# Designing a minibinder against an EthD domain

The target is an EthD domain-containing protein from Pseudomonadota, and the sequence used may be one domain of it. Its binding site spans helices and strands, mixing hydrophobic side chains with charged ones.

Target sequence: MLAFCAYYEGQVKGSEAEFDAYIQEVHLPLVAKYPKLQQLRFLKGMTREGLPPKFYLTFELFFKDWDDFEVAKISAERQLAVEDALKLEAMFDGKIHHVVYEMQDIPVAE

The binder is a 66-residue helical miniprotein.

Starting design: NPNESIPALTTRVRRGIRLAVMAENITDREGAYLEGVLDVLAAERDRAGLEELDAFVMEILLKYSP

Modelled complex:
Amino acid sequence: MLAFCAYYEGQVKGSEAEFDAYIQEVHLPLVAKYPKLQQLRFLKGMTREGLPPKFYLTFELFFKDWDDFEVAKISAERQLAVEDALKLEAMFDGKIHHVVYEMQDIPVAE
Amino acid sequence: NPNESIPALTTRVRRGIRLAVMAENITDREGAYLEGVLDVLAAERDRAGLEELDAFVMEILLKYSP
């Protein structure tokens, strides 16, 4: 299983509520249409012990393997999401870090 | 898009260059260079050159998922 993650480091230029709504209601629904995508997660960074989060938000895309990841990467659905991402640049001041992880689920005690 | 104005195309390509820098697909220096090329092409109203730069920037962006 692969996890492709995007980490938004920085701050929203304008309204956080509008940016968060756009991500969840417009942008991520385009990402959710990627072929071979197994799961899509949105993670909102939270204040902890009075400290702001290092990442404003993270989203995570899960694929079975590299072949499925490549199918999604070359898809028309992804091209539309990348084109929509131009609007995110206009709303966010910072960096977007990308990492691909090899993922294994570790059983937890009941 | 043949109906897209040169100002609209220029704005879209500039946003693409800045997104590529934000996503670390290219360096700040590489971004500044491409914006310089963009500014010259826009001033000359070189639509063919702007469309080529647009395709190049889109190819960079498609290398990594947002």
């Amino acid at each position: 299983m692969l996890a492709f993650c995007a980490y938004y480091e920085g701050q929203v230029k304008g309204s956080e509520a509008e940016f968060d709504a756009y991500i969840q209601e417009v942008h991520l629904p385009l990402v959710a249409k990627y072929p071979k995508l197994q799961q899509l997660r949105f993670l909102k960074g939270m204040t902890r012990e009075g400290l702001p989060p290092k990442f404003y938000l993270t989203f995570e895309l899960f694929f079975k393997d590299w072949d499925d990841f490549e199918v999604a990467k070359i898809s028309a659905e992804r091209q539309l999401a990348v084109e929509d991402a131009l609007k995110l640049e206009a709303m966010f001041d910072g960096k977007i870090h990308h990492v691909v992880y090899e993922m294994q689920d570790i059983p937890v005690a009941e | 898009n043949p109906n897209e104005s040169i100002p609209a195309l220029t704005t879209r390509v500039r946003r693409g260059i800045r997104l590529a820098v934000m996503a670390e697909n290219i360096t700040d220096r590489e971004g500044a260079y491409l914006e310089g090329v963009l500014d010259v092409l826009a001033a000359e109203r070189d639509r063919a050159g702007l469309e080529e730069l647009d395709a190049f920037v889109m190819e960079i962006l498609l290398k990594y998922s947002p």

All structures and outcomes here are computed predictions, untested by experiment. Each mutant is made from and compared with the working design, the best so far. Substitutions are always in the binder.

## 1. L19R and S65M

What follows from L19R in helix 1 with S65M in the tail?

Result: The pair is predicted to be very damaging, and the mutant cannot be placed reliably. Binder L19 lies against target A85, L86 and E89, while binder S65 only grazes the target. A charge may suit that largely greasy patch poorly, but neither substitution is tested alone.

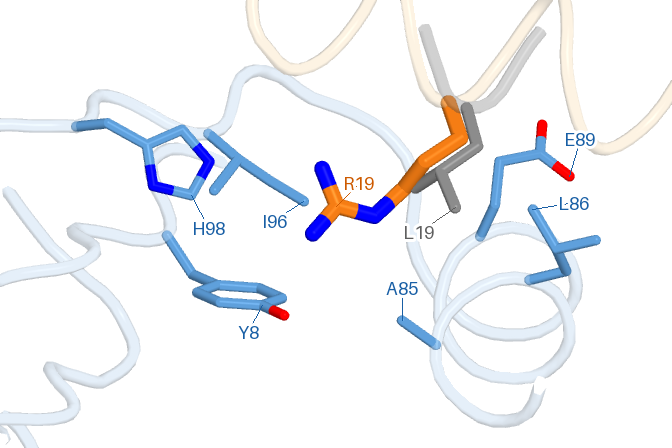
L19R near target A85, L86 and E89, with the old side chain gray, the new one orange and target residues blue. Throughout, dashed lines are the polar contacts of just the one model drawn; the text counts only contacts that most of the models share.

## 2. R15Q

Does R15Q, removing a charge from helix 1, matter?

Result: It is predicted to be advantageous and enters the working design. Both side chains merely brush target L86 and E89. Binder E24 gains contact with target H97, but these small shifts do not clearly explain the improvement.

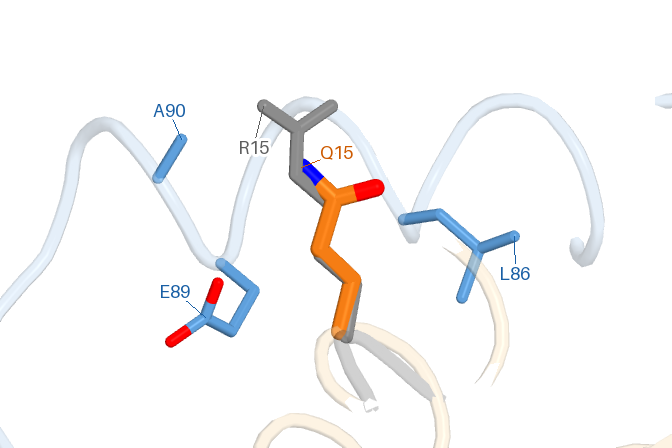
R15Q beside target L86, E89 and A90.

## 3. A23S

What does the hydroxyl of A23S do in helix 1?

Result: The substitution is predicted to be tolerated, with no real change, and is not kept. Serine, like alanine, is small and hardly reaches target I96 and H98.

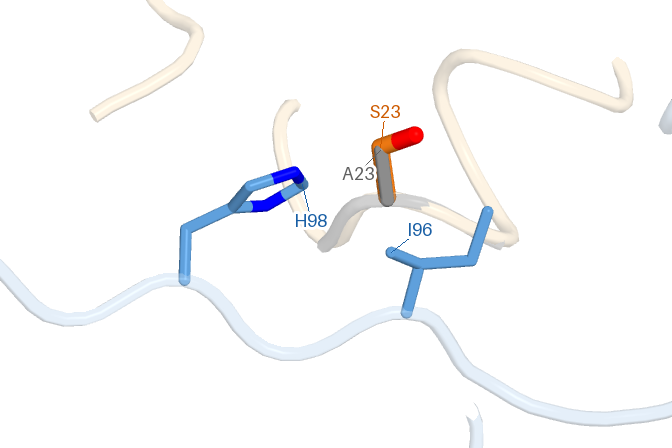
A23S beside target I96 and H98.

## 4. K63R and P66F

How does the binder fare with K63R in helix 3 and P66F at its tip?

Result: Together they are predicted to be advantageous, and both are carried forward. Binder residue 63 keeps its backbone hydrogen bond to target K73. Where proline meets target F4 and H98, phenylalanine settles among target F4, Y34, F63, F69, A72, K73 and R78. Binder V21 also gains a backbone hydrogen bond to target K95. Filling an aromatic pocket is the likeliest benefit, though the two substitutions share the credit.

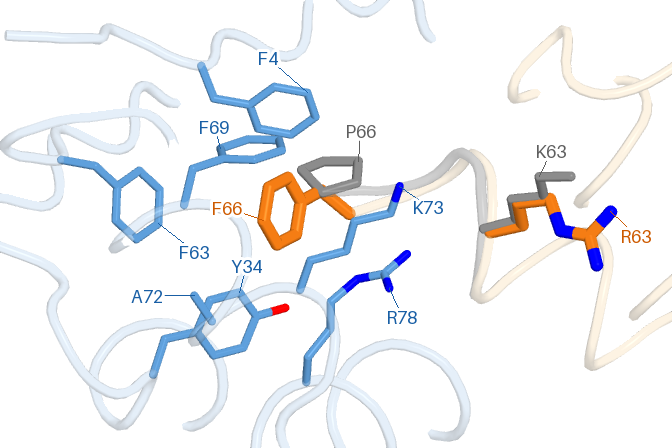
P66F and K63R with target F4, Y34, F63, F69 and K73.

## 5. D28Y

What happens when D28Y puts a ring in helix 2?

Result: This mutant is predicted to be damaging. Binder D28 forms a salt bridge with target K95, whereas tyrosine finds no lasting partner, and the binder's V21 bond goes too. The lysine appears to favor an opposite charge here.

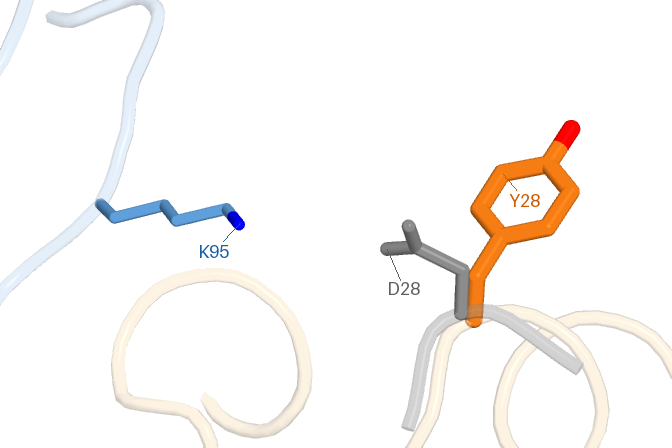
D28Y near target K95.

## 6. R18W and E24Q

What is the effect of R18W in helix 1 with E24Q in the following loop?

Result: The combination is predicted to be damaging. Tryptophan still touches target E89 but cannot make arginine's salt bridge. Glutamine keeps the hydrogen bond to target H97 and adds one to the target's I96 backbone. Binder R12 and L19 also lose contact with target L86 and L88, respectively. The missing charges may matter, but their shares cannot be separated.

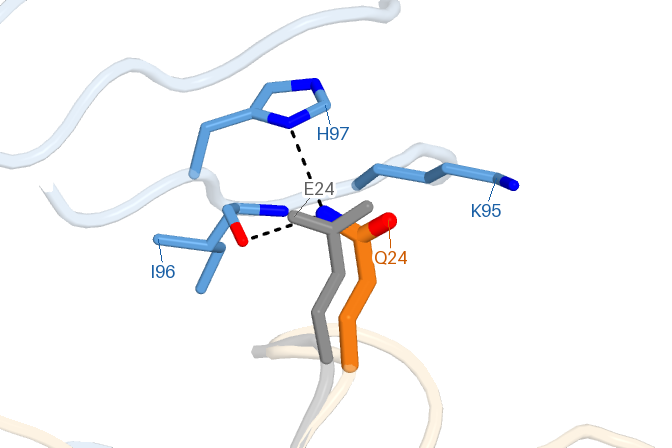
E24Q with target K95, I96 and H97.

## 7. R12H and G16N

How does helix 1 respond to R12H and G16N?

Result: Predicted to be severely damaging, they leave no trustworthy bound arrangement. In the working design, binder R12 rests on target L86 and binder G16 just skims it. Histidine may be too short, or asparagine may crowd the leucine.

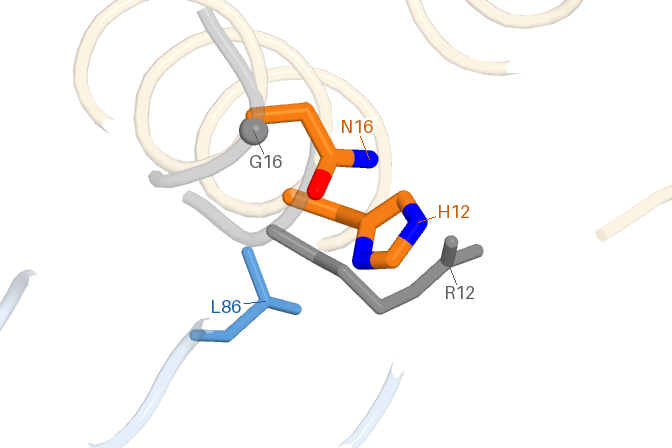
R12H and G16N around target L86.

## 8. L62N and S65E

What comes of L62N in helix 3 with S65E in the tail?

Result: This pair is predicted to be highly damaging. Asparagine keeps the backbone hydrogen bond to target R78 and bonds to target Q79, but gives up leucine's contact with target V82. Glutamate loses serine's backbone bond to target R78 and forms no salt bridge in return. Helix 1 contacts also slip. Lost hydrophobic cover is one plausible cause.

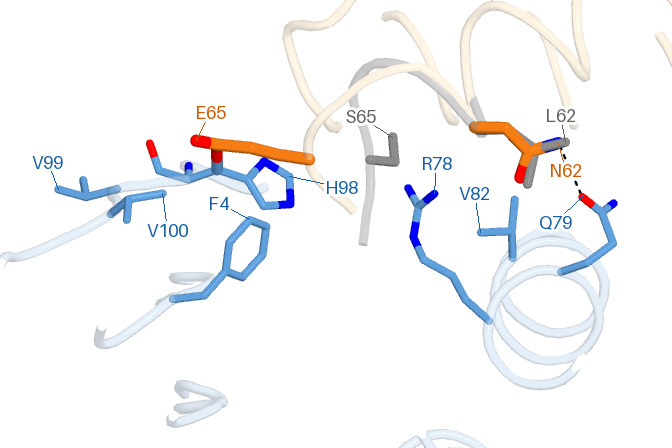
L62N and S65E near target R78, Q79, V82 and H98.

## 9. M22W and E24Q

What if M22W in helix 1 accompanies E24Q?

Result: The mutant is predicted to be very damaging, with no dependable placement. Binder M22 nestles against target F92, K95 and I96, its backbone hydrogen bonding to that of I96. Since E24Q still allows docking in mutant 6, suspicion falls on the rigid, bulky tryptophan.

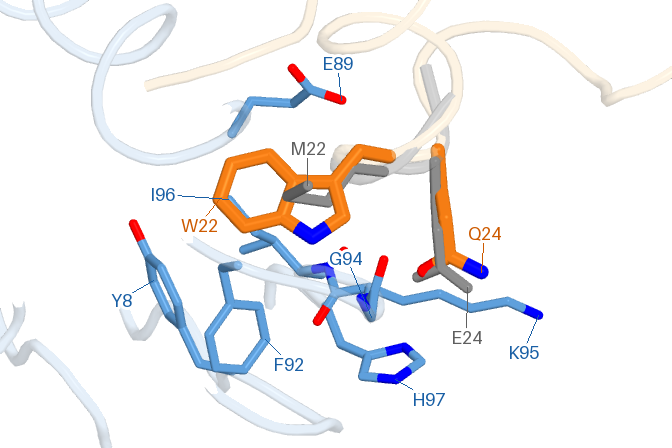
M22W and E24Q beside target F92, K95, I96 and H97.

## 10. A23Q

Does the longer polar side chain of A23Q make a difference?

Result: It is predicted to be tolerated, leaving the design about level, and is not adopted. Glutamine lies more fully against target I96 and H98 than alanine does. Meanwhile, the binder loses its V21 bond and some E24 contact with target H97, perhaps offsetting this.

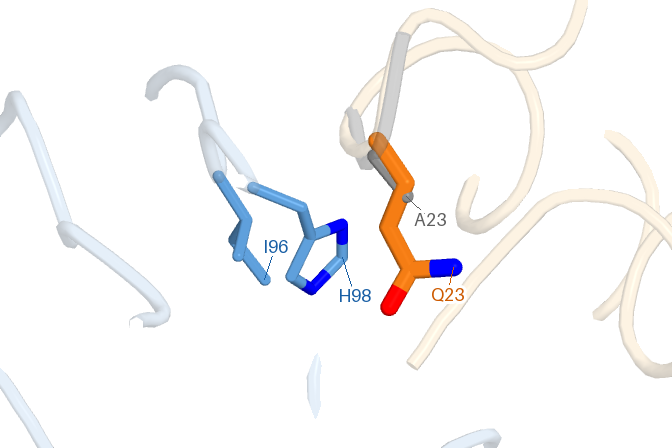
A23Q against target I96 and H98.

## 11. F66M

How does F66M, exchanging the terminal ring for a flexible chain, perform?

Result: The exchange is predicted to be damaging. Methionine occupies much the same pocket and adds a backbone hydrogen bond to target Y34, but loses target A72. This single substitution suggests that a flat ring suits the aromatic lining better.

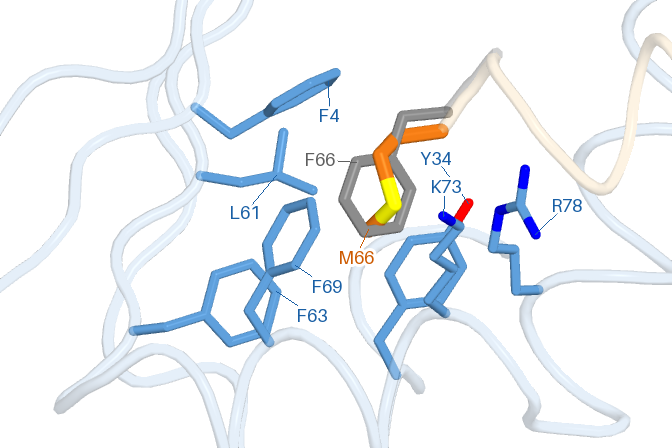
F66M among target F4, Y34, F63 and F69.

## 12. Q15R

What does Q15R, restoring the original arginine, do in this background?

Result: Reversal is predicted to be strongly damaging. Either residue only grazes target L86 and E89, so direct contacts explain little. However, binder R18 loses its salt bridge to target E89, and binder L19 leaves target L88. A second arginine nearby may disturb how helix 1 sits.

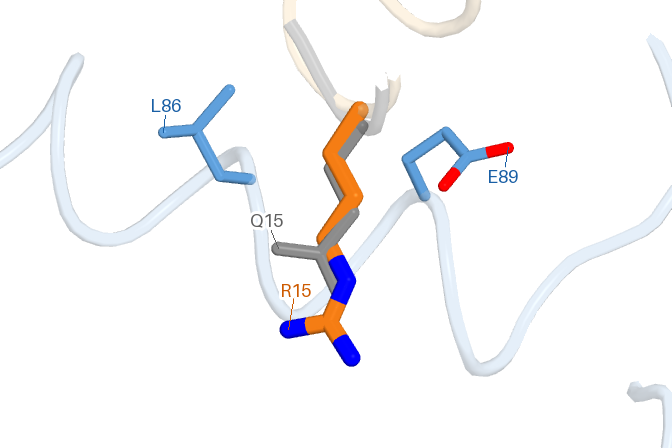
Q15R beside target L86 and E89.

## 13. E24K

What follows when E24K reverses the loop's charge?

Result: This substitution is predicted to be damaging. Lysine still hydrogen bonds to target H97 but loses glutamate's contact with target K95, plausibly through repulsion between like charges. Binder R18's salt bridge also disappears.

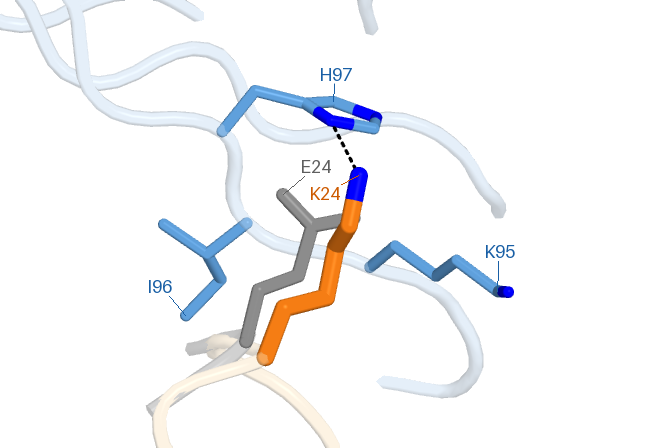
E24K with target K95, I96 and H97.

## 14. L61K

How does helix 3 take L61K?

Result: It is predicted to be severely damaging, and the bound position becomes uncertain. Binder L61 covers target V82 and hydrogen bonds through its backbone to target R78. Lysine offers the same backbone, so the likely problem is a charge where a hydrophobic side chain fits.

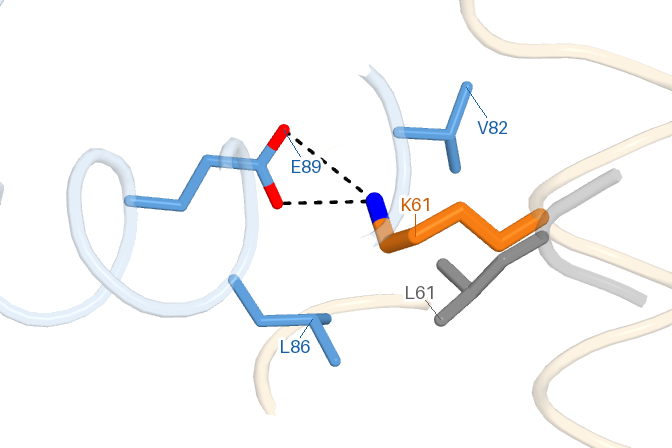
L61K near target V82, L86 and E89.

## 15. A23W

What does the large ring of A23W do in helix 1?

Result: Tryptophan is predicted to be advantageous and joins the working design. It presses against target I96 and H98 and also reaches target V82 and A85, which alanine, serine and glutamine do not. Bridging strand and helix probably buries more hydrophobic surface. Binder S65 gains a hydrogen bond to target R78, while the binder's V21 bond is lost and so seems dispensable.

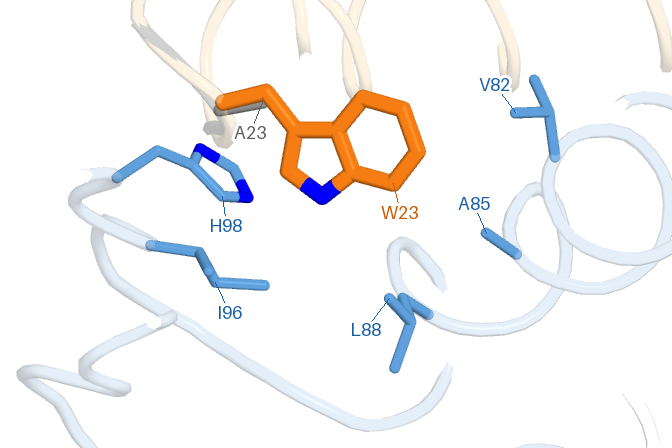
A23W among target V82, A85, I96 and H98.

## 16. S65L and F66Y

How does the tail behave with S65L and F66Y?

Result: The two are predicted to be damaging. Tyrosine lies outside the pocket, against target H98. Leucine loses serine's hydrogen bond to target R78 and takes over only part of the pocket, touching target F4, F69, K73 and R78. The hydroxyl may be unwelcome inside, or leucine may displace the ring.

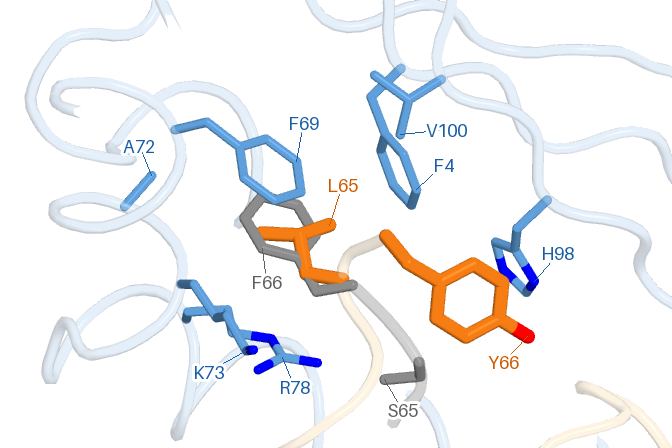
F66Y and S65L with target F4, F69, K73, R78 and H98.

## The best design

Mutant 15 is the overall best, carrying R15Q, A23W, K63R and P66F. It is predicted to be far better than the start, with a confidently modelled interface.

Final design: NPNESIPALTTRVRQGIRLAVMWENITDREGAYLEGVLDVLAAERDRAGLEELDAFVMEILLRYSF

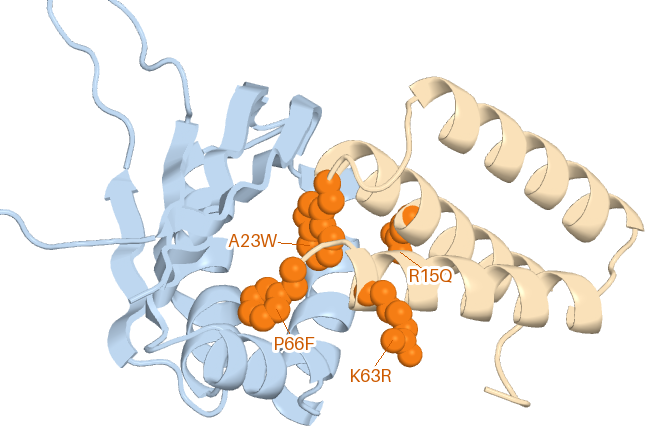
The final complex, with the target pale blue, the binder pale orange and side chains differing from the start as orange spheres.

## What this target wants

The predictions favor two aromatic anchors on the binder: phenylalanine at 66, in the pocket lined by target F4, Y34, F63 and F69, and tryptophan at 23, spanning target V82, A85, I96 and H98. Around them, they favor keeping binder L19 against the target's A85 and L86, binder M22 against target F92 and I96, and binder L61 and L62 over target V82.

The preferred polar pattern places binder D28 and E24 near target K95, binder R18 opposite target E89, and binder S65 beside target R78. Binder R12 stays against target L86, and glutamine is preferred to arginine at binder position 15.

The predictions argue against lysine at binder positions 24 or 61, tyrosine at 28 and methionine at 66. Polar replacements for L19 or L62, tryptophan at 18 or 22, and changes at 12, 16 or 65 also look risky, although that evidence comes only from paired substitutions.